# Mutating a nanobody against an IclR family regulator

The target was an IclR family transcriptional regulator from Actinomycetes.

Target sequence: MKDEARSEKGSNLIGVERTARILSAVADAENGNLTEIARRTSLNEATVLRYLNSLAALGYVERFNTAQYRLGWEIFRLGQRAFSGQVPADAVLPTMERLMLEFNETVNFAANKERSVVILEVVEGRRAVTKLSNVGQSDPWHASALGKALMATMPDSVWRDIVASSGLPELTPHTITTMKKMAAEITEVRQRGFAVDREEAAEELTCVAAAVPVTGGGPSRYALSISFLTHRLTPERLEHAGAQVIAGAAEIAKKLP

Starting nanobody, numbered sequentially rather than by an antibody scheme: QVQLVETGGGLVQAGGSLRLSCAASGRSISDYIIAWFRQAPGTEREFVALIWRKGSTKYADSVKGRFVISRDNDKNMAYLQMNSLKSEDTAIYYCGAKGNRRYYNPNEADRYDYWGQGTQVTVSS

The two are predicted to dock like this:
């Protein structure tokens, strides 16, 4: 790191970048451990500790044990402001809860926000399932049912541009990693009316999703999904879930302004 | 939590072979994607190979055909067989374990939750 005096004009960019990386690492580090936060950010522990102390004084992190940190209440407050005015929870939660009760699996509601698939609401299933979705988290365009459902409502040039920009990284052995296969998949989603992610984003998880229709047509802003452990799905249950996620998306479309 | 310890590094002549072992404790490796990364002085950790929970594998282009990753869930071990070693393979080799998080590319080192302390591999010409 360069001398603070030498960095007066450009130093705020470095400090902001480090602050953002440290906040993300606090969110991701197991048990909030300082050593792990330092490893994730590629910064030494002394540097990370200085940032964490300043962030704690501002309410962005909370020290809850010796050398252990978690995100602070100021992050929650800012997050609430960032999502204010998106979609009222009462427009989506009743449909999401009905689907969760029917399938006993996690239900997600997401938006295309500035060319990212952002989770806006989650209703978790009651089974002992590892939580894989968080509000505010981005899903991959090419490997998630939500992303594929949204792309299927777009003109070909638009979804192709999104994929060209986001890439086709191999997240599992089942991920679609070529544009040719992606185009075939989008065709299938359009024909079927719902998208399927069969272990393409994570092993042992299969998801179905449908885009929320837009009055007058056009690309959808929102999509709804149900996430299953693959071993709990039969072909018949998958088709039923597809029909139900389509119906749920239509219900939500009627409740949106 | 899982703890990882790498062994099997050392000095080897170019063209030779080494087998690295990654011993896990605390939890079964069957719950994790296991990967090997390496770091030469002055560089970031570089992806070498990974093995998914069901046994499928992926390799960096620089090691394809020379390295073989494997896992033995019963012994709680993972291995990297390194053949036809080159001087460019000289590095500290790290074993990493990643949980089943569907949003993250397993080639990226910052996506791994647990790491061993590393084992040095030195390839002399």

Every structure and binding outcome here was computed, not measured.

## Step 1: p.Asn100Gly

Under p.Asn100Gly, in CDR3, predicted affinity went down. The binder's Asn100 had hydrogen-bonded to the backbone of target Glu203, whereas glycine only grazed target Ala202 and Glu203. Losing that bond, and perhaps loosening the CDR, probably explained the drop. The starting design remained the parent.

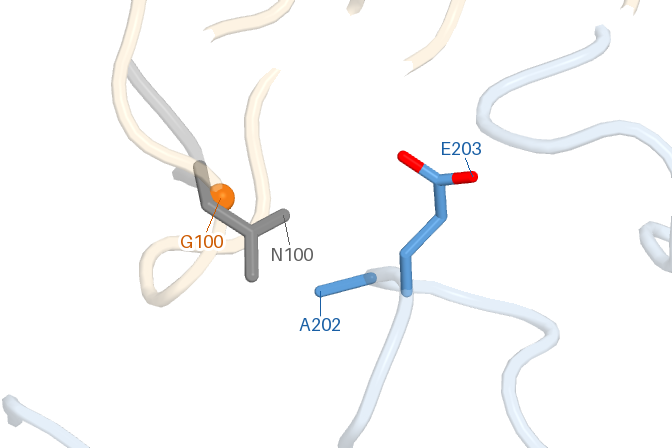
The p.Asn100Gly site beside target Ala202 and Glu203, with old side chains gray, new ones orange and target residues blue in all close-ups. Only one of the repeated predictions is pictured each time, with dashes for its possible hydrogen bonds; only those that persist from model to model count as bonds in the text.

## Step 2: p.Trp52Gly

What happened to predicted binding with p.Trp52Gly was that it fell sharply. In CDR2, Trp52 had lain against the target's loop residues Glu170, Leu171, Thr172, Pro173 and Glu203, and hydrogen-bonded to the Leu171 backbone. With glycine, the nanobody could not be placed reliably. An indole offers both a broad surface and an NH donor, and the interface apparently depended on what it supplied. Tryptophan stayed.

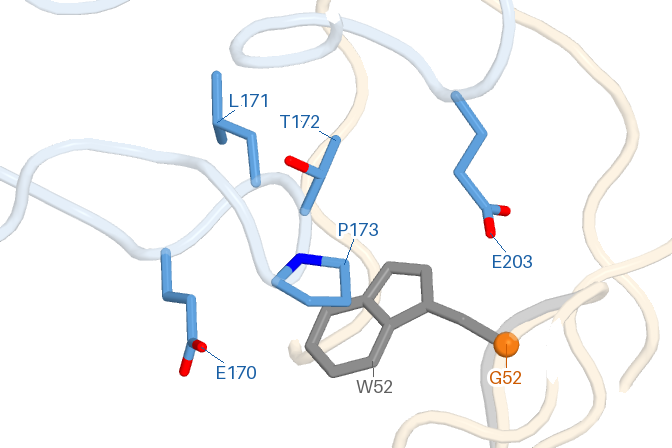
The p.Trp52Gly variant laid onto the parent's pose, with target Glu170 to Pro173 and Glu203.

## Step 3: p.Ser56Arg

Grafting p.Ser56Arg onto the parent greatly loosened its modelled grip. This small CDR2 serine had rested against target Pro173, and the arginine variant had no dependable binding mode. Acidic target residues nearby might have suited a positive charge, but there may have been no room for so long a side chain. The mutation was dropped.

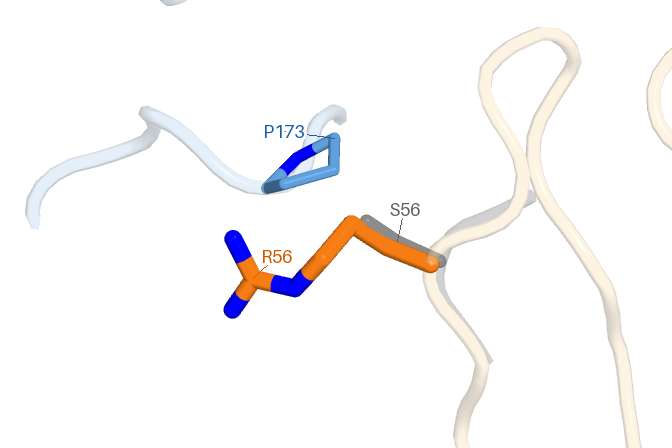
The p.Ser56Arg site next to target Pro173.

## Step 4: p.Asp110Asn

Introduced into CDR3, p.Asp110Asn gave an improved predicted affinity. Asparagine kept the aspartate's backbone hydrogen bond to Arg40, on a target helix, and also settled against that residue. Elsewhere, binder Tyr104 gained a hydrogen bond and close contact with target Asp28.

The aspartate had formed no salt bridge with Arg40, so its charge may have been more burden than help near target Asp28 and Glu30. An amide removes that charge while preserving the shape. This variant became the parent.

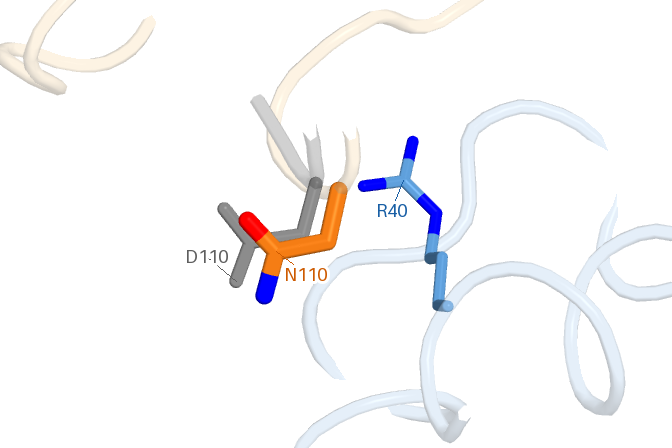
The p.Asp110Asn site against target Arg40.

## Step 5: p.Pro106Glu

In terms of predicted binding, p.Pro106Glu made the nanobody far inferior to the parent. Proline and glutamate alike only brushed target Glu170 and Leu171, but other contacts rearranged. Binder Trp52 lost its packing against Leu171, binder Tyr103 moved from target Asp139 toward Leu171, and binder Arg102 paired with target Glu30 while approaching the like-charged Arg40. Proline probably held CDR3 in shape, and a carboxylate near Glu170 may have added repulsion. Proline was retained.

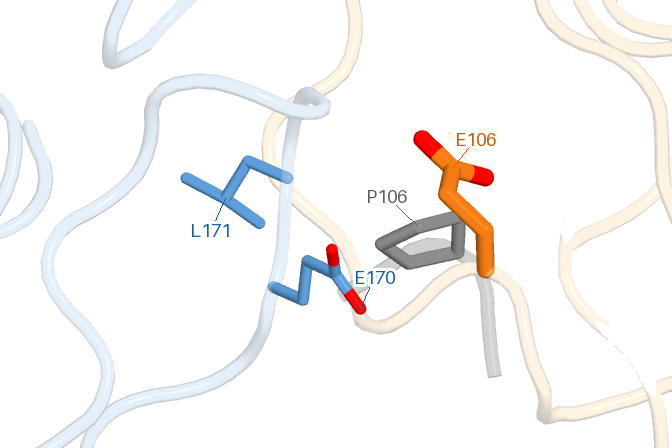
The p.Pro106Glu site near target Glu170 and Leu171.

## Step 6: p.Asn100Lys

When placed in the parent, p.Asn100Lys shifted computed binding very unfavorably. The hydrogen bond to the target's Glu203 backbone disappeared, and lysine found no stable partner. Binder Tyr104 also lost its packing against target Asp28. Together with the glycine result, this suggested a need for a short, well-placed polar group that a long cation could not meet. Asparagine stayed.

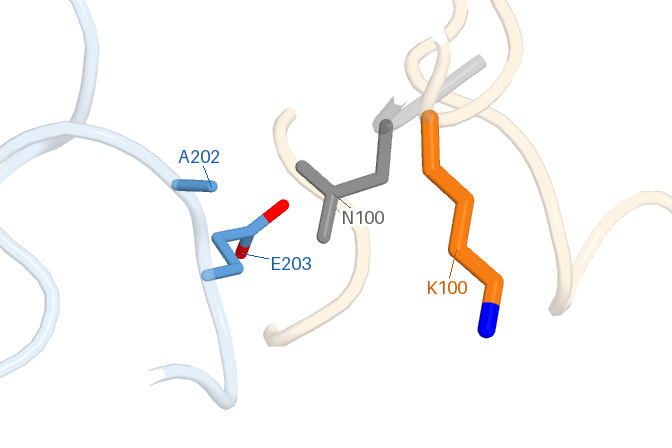
The p.Asn100Lys site beside target Ala202 and Glu203.

## Step 7: p.Arg111His

Under p.Arg111His, predicted affinity dropped steeply. This CDR3 arginine had formed a salt bridge with Asp28 on a target helix, while the shorter, mostly neutral histidine made no lasting contact. The pose shifted: binder Arg102 and Tyr104 also lost their bonds to Asp28, and binder Lys54 lost its backbone hydrogen bond to target Glu203. New contacts, from binder Tyr103 to target Asp197 and binder Asn105 to target Leu171, evidently did not compensate. The parent stood.

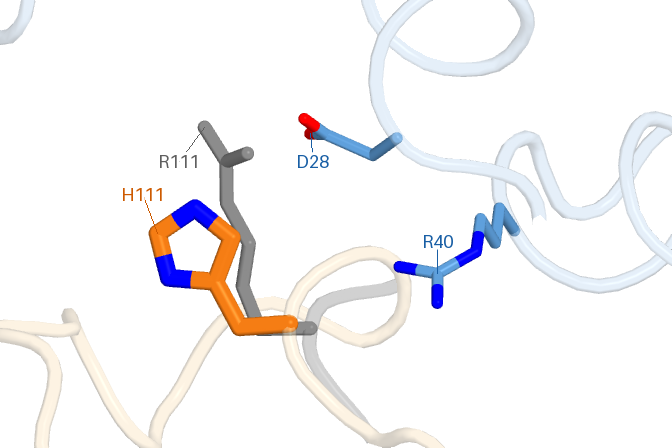
The p.Arg111His site with target Asp28 and Arg40.

## Step 8: p.Arg111Trp

With p.Arg111Trp, predicted binding went down a long way. Tryptophan forfeited the salt bridge to target Asp28 without engaging anything else, and binder Tyr104 no longer rested against that aspartate, although binder Asp113 gained a backbone hydrogen bond to target Arg39. Neither ring had replaced arginine, which suggested that charge and reach mattered more than bulk. Arginine was kept.

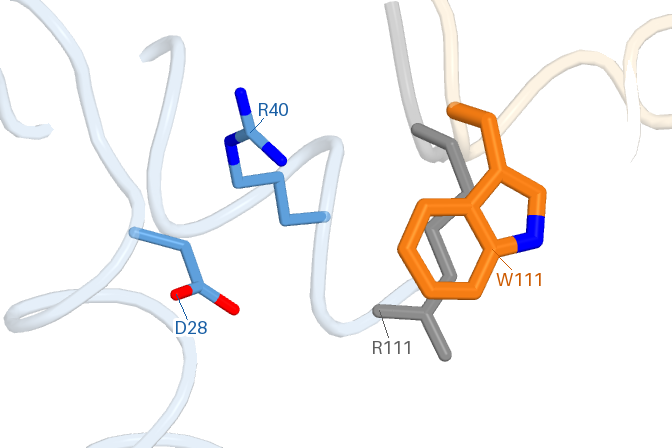
The p.Arg111Trp site with target Asp28 and Arg40.

## Step 9: p.Arg53Ile

Grafting p.Arg53Ile onto the parent improved its modelled grip. In CDR2, arginine had made a salt bridge with target Glu204, plus packing and a backbone hydrogen bond with Glu203. Isoleucine gave up the bridge, kept the hydrogen bond and lay against both glutamates. Binder Lys54 now also leaned on Glu203, and binder Arg101 on Leu205 in a target strand.

There were apparent costs: binder Asp31 came near the like-charged Glu204, and binder Tyr104 lost its packing against target Asp28. A snug fit along the glutamates' aliphatic stems was plausibly worth more than a flexible ion pair. This became the parent, carrying Asn110 with it.

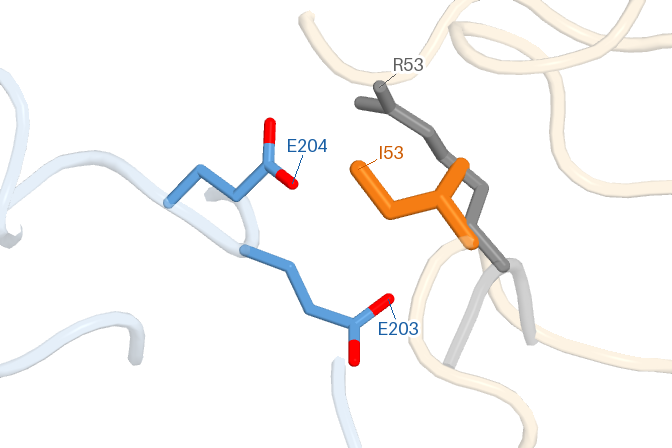
The p.Arg53Ile site against target Glu203 and Glu204.

## Step 10: p.Tyr104Lys

Introduced into CDR3, p.Tyr104Lys gave a badly compromised predicted affinity. In this parent, tyrosine had only skimmed target Asp28 and Leu171, and lysine kept just the faint Leu171 contact. So small a change did not explain the loss, though the ring may have supported the CDR's own fold. Tyrosine stayed.

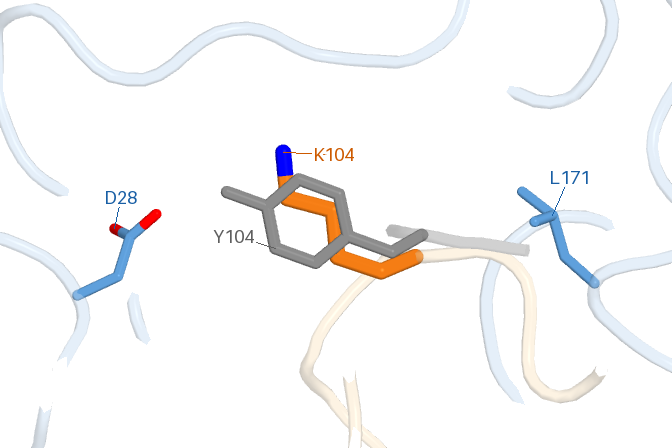
The p.Tyr104Lys site with target Asp28 and Leu171.

## Step 11: p.Tyr103Trp

For target binding, p.Tyr103Trp presumably made the nanobody inferior to the parent. This CDR3 tyrosine had lain against target Asp139, Pro140 and Ala201. Tryptophan traded Ala201 for Gln137 and added a hydrogen bond to Asp139, while binder Asp31 moved clear of target Glu204. These changes looked benign and left the decline unexplained, although the larger ring may have fitted less comfortably. The mutation was not kept.

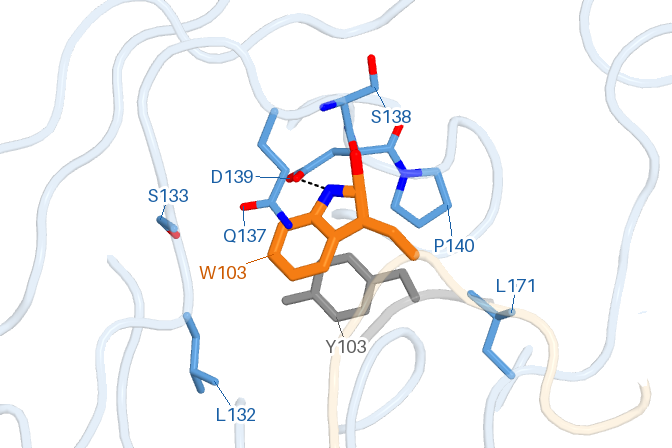
The p.Tyr103Trp site among target residues including Gln137, Asp139 and Pro140.

## Step 12: p.Asn105Leu

Placed in the parent, p.Asn105Leu shifted computed binding strongly for the worse. The CDR3 asparagine had rested on target Pro169, and leucine reached Leu171 as well. However, binder Tyr103 took up contacts with target Lys131 and Ala202, and binder Ile53 lost its packing against target Glu203 and Glu204. The local hydrophobic gain seemed to come at the expense of CDR2's fit. Asparagine remained.

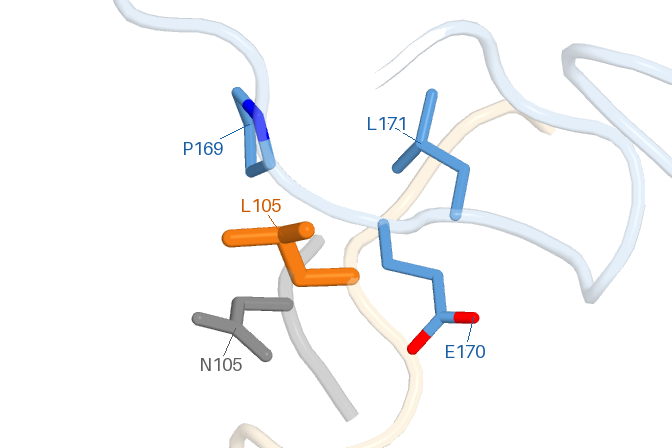
The p.Asn105Leu site beside target Pro169, Glu170 and Leu171.

## Step 13: p.Trp52Gly

Under p.Trp52Gly, now tried alongside Ile53 and Asn110, predicted affinity fell heavily. Removing the indole from target Glu170 to Pro173 and Glu203, along with its bond to the Leu171 backbone, again left no trustworthy pose. The accumulated gains had apparently not made it dispensable, and the parent was unchanged.

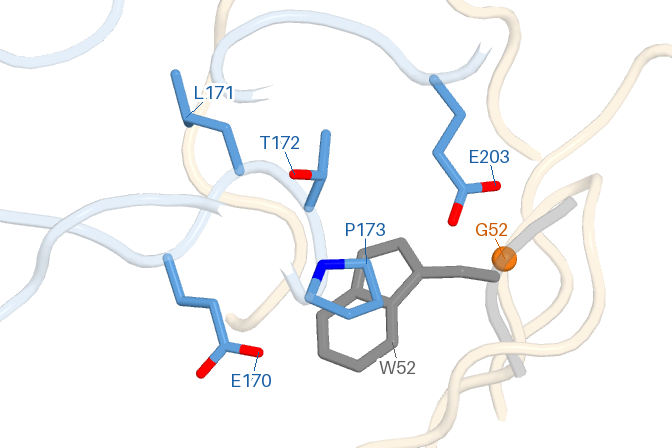
The p.Trp52Gly site with target Glu170 to Pro173 and Glu203.

## Step 14: p.Tyr112Phe

What p.Tyr112Phe did to predicted binding was to lower it substantially. This CDR3 tyrosine had made only glancing contact with target Arg40. Phenylalanine gained a backbone hydrogen bond to target Arg39, and binder Tyr103 bonded to target Lys131. Meanwhile, binder Ile53 came away from target Glu203 and Glu204, and binder Arg101 from target Leu205. The missing hydroxyl may have helped organize the nanobody itself. Tyrosine was retained.

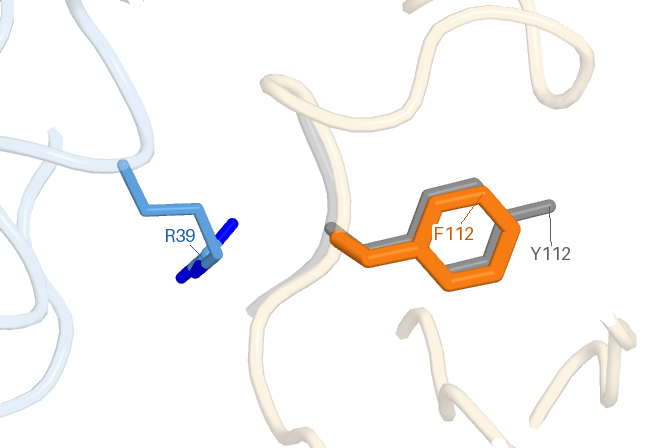
The p.Tyr112Phe site near target Arg39.

## Step 15: p.Trp52Thr

Grafting p.Trp52Thr onto the parent severely weakened its modelled grip, and no reliable complex emerged. Threonine can donate a hydrogen bond, but it was probably too short to reach the target's Leu171 backbone or to span the surface from Glu170 and Pro173 to Glu203 as the indole had. Tryptophan stayed.

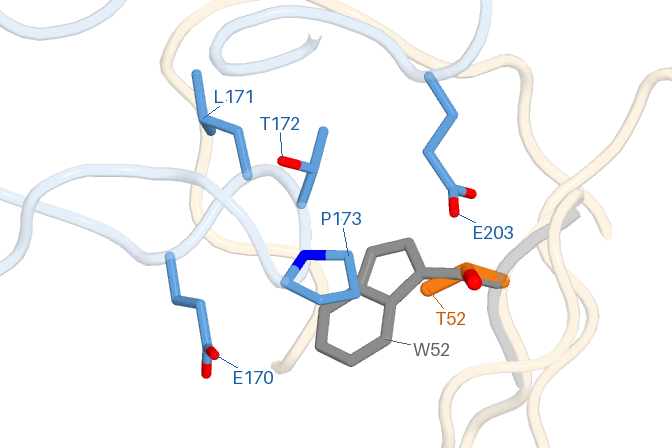
The p.Trp52Thr variant laid onto the parent's pose, with target Glu170 to Pro173 and Glu203.

## Step 16: p.Asn105Tyr

Introduced into the binder, p.Asn105Tyr gave a much poorer predicted affinity. Tyrosine kept the contact with target Pro169, and binder Tyr103 gained one with target Ala202. Yet binder Ile53 lost its packing against target Glu203 and Glu204, as did binder Lys54 against Glu203. As with leucine, a larger, more hydrophobic residue here seemed to unseat CDR2. The mutation was discarded.

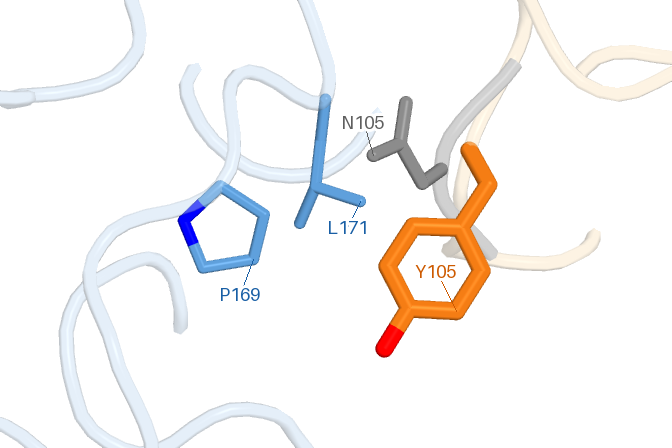
The p.Asn105Tyr site beside target Pro169 and Leu171.

## What this target wants from a binder

The best design came from step 9 and combined p.Asp110Asn with p.Arg53Ile. It had a confidently modelled interface and was predicted to bind far better than the start.

Final sequence: QVQLVETGGGLVQAGGSLRLSCAASGRSISDYIIAWFRQAPGTEREFVALIWIKGSTKYADSVKGRFVISRDNDKNMAYLQMNSLKSEDTAIYYCGAKGNRRYYNPNEANRYDYWGQGTQVTVSS

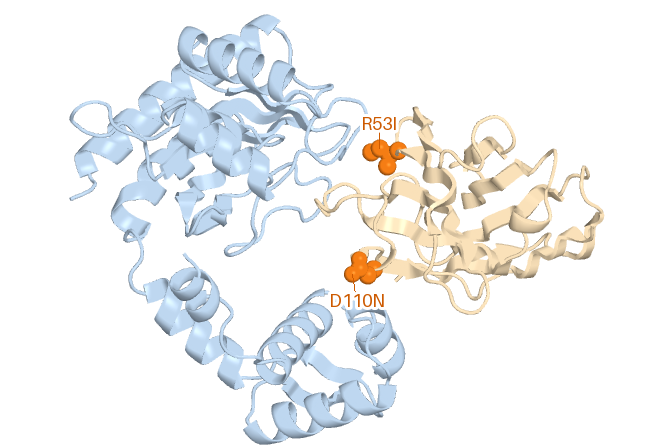
The final complex, with the target pale blue, the binder pale orange and side chains that differ from the start as orange spheres.

The predictions favored a CDR2 seated closely on the target's Glu170 to Pro173 and Glu203 to Glu204 loops. That meant tryptophan at binder position 52, a compact hydrophobe at 53 and a small residue at 56. Binder Lys54 and Lys58 formed salt bridges with target Glu199 and Glu170, respectively, although neither lysine was varied.

In CDR3, they favored Asn100 for bonding to the target's Glu203 backbone, Tyr103 against target Asp139 and Pro140, a small polar residue at 105 and a neutral amide at 110. Binder Tyr104, Pro106, Arg111 and Tyr112 were best left alone despite having no firm target contact in the final model, perhaps because they shaped the CDR. Binder Arg102, Asp113, Tyr114 and framework Trp115, all untested, covered the patch formed by target Glu30, Arg39 and Arg40.

The predictions argued against shrinking Trp52, adding bulk at 56, 103 or 105, and gaining local contacts at the cost of CDR2 packing. They also gave no support to adding positive charge merely because the site was acidic: every added lysine or arginine lowered predicted binding, and both gains came from replacing a charged side chain with a neutral one.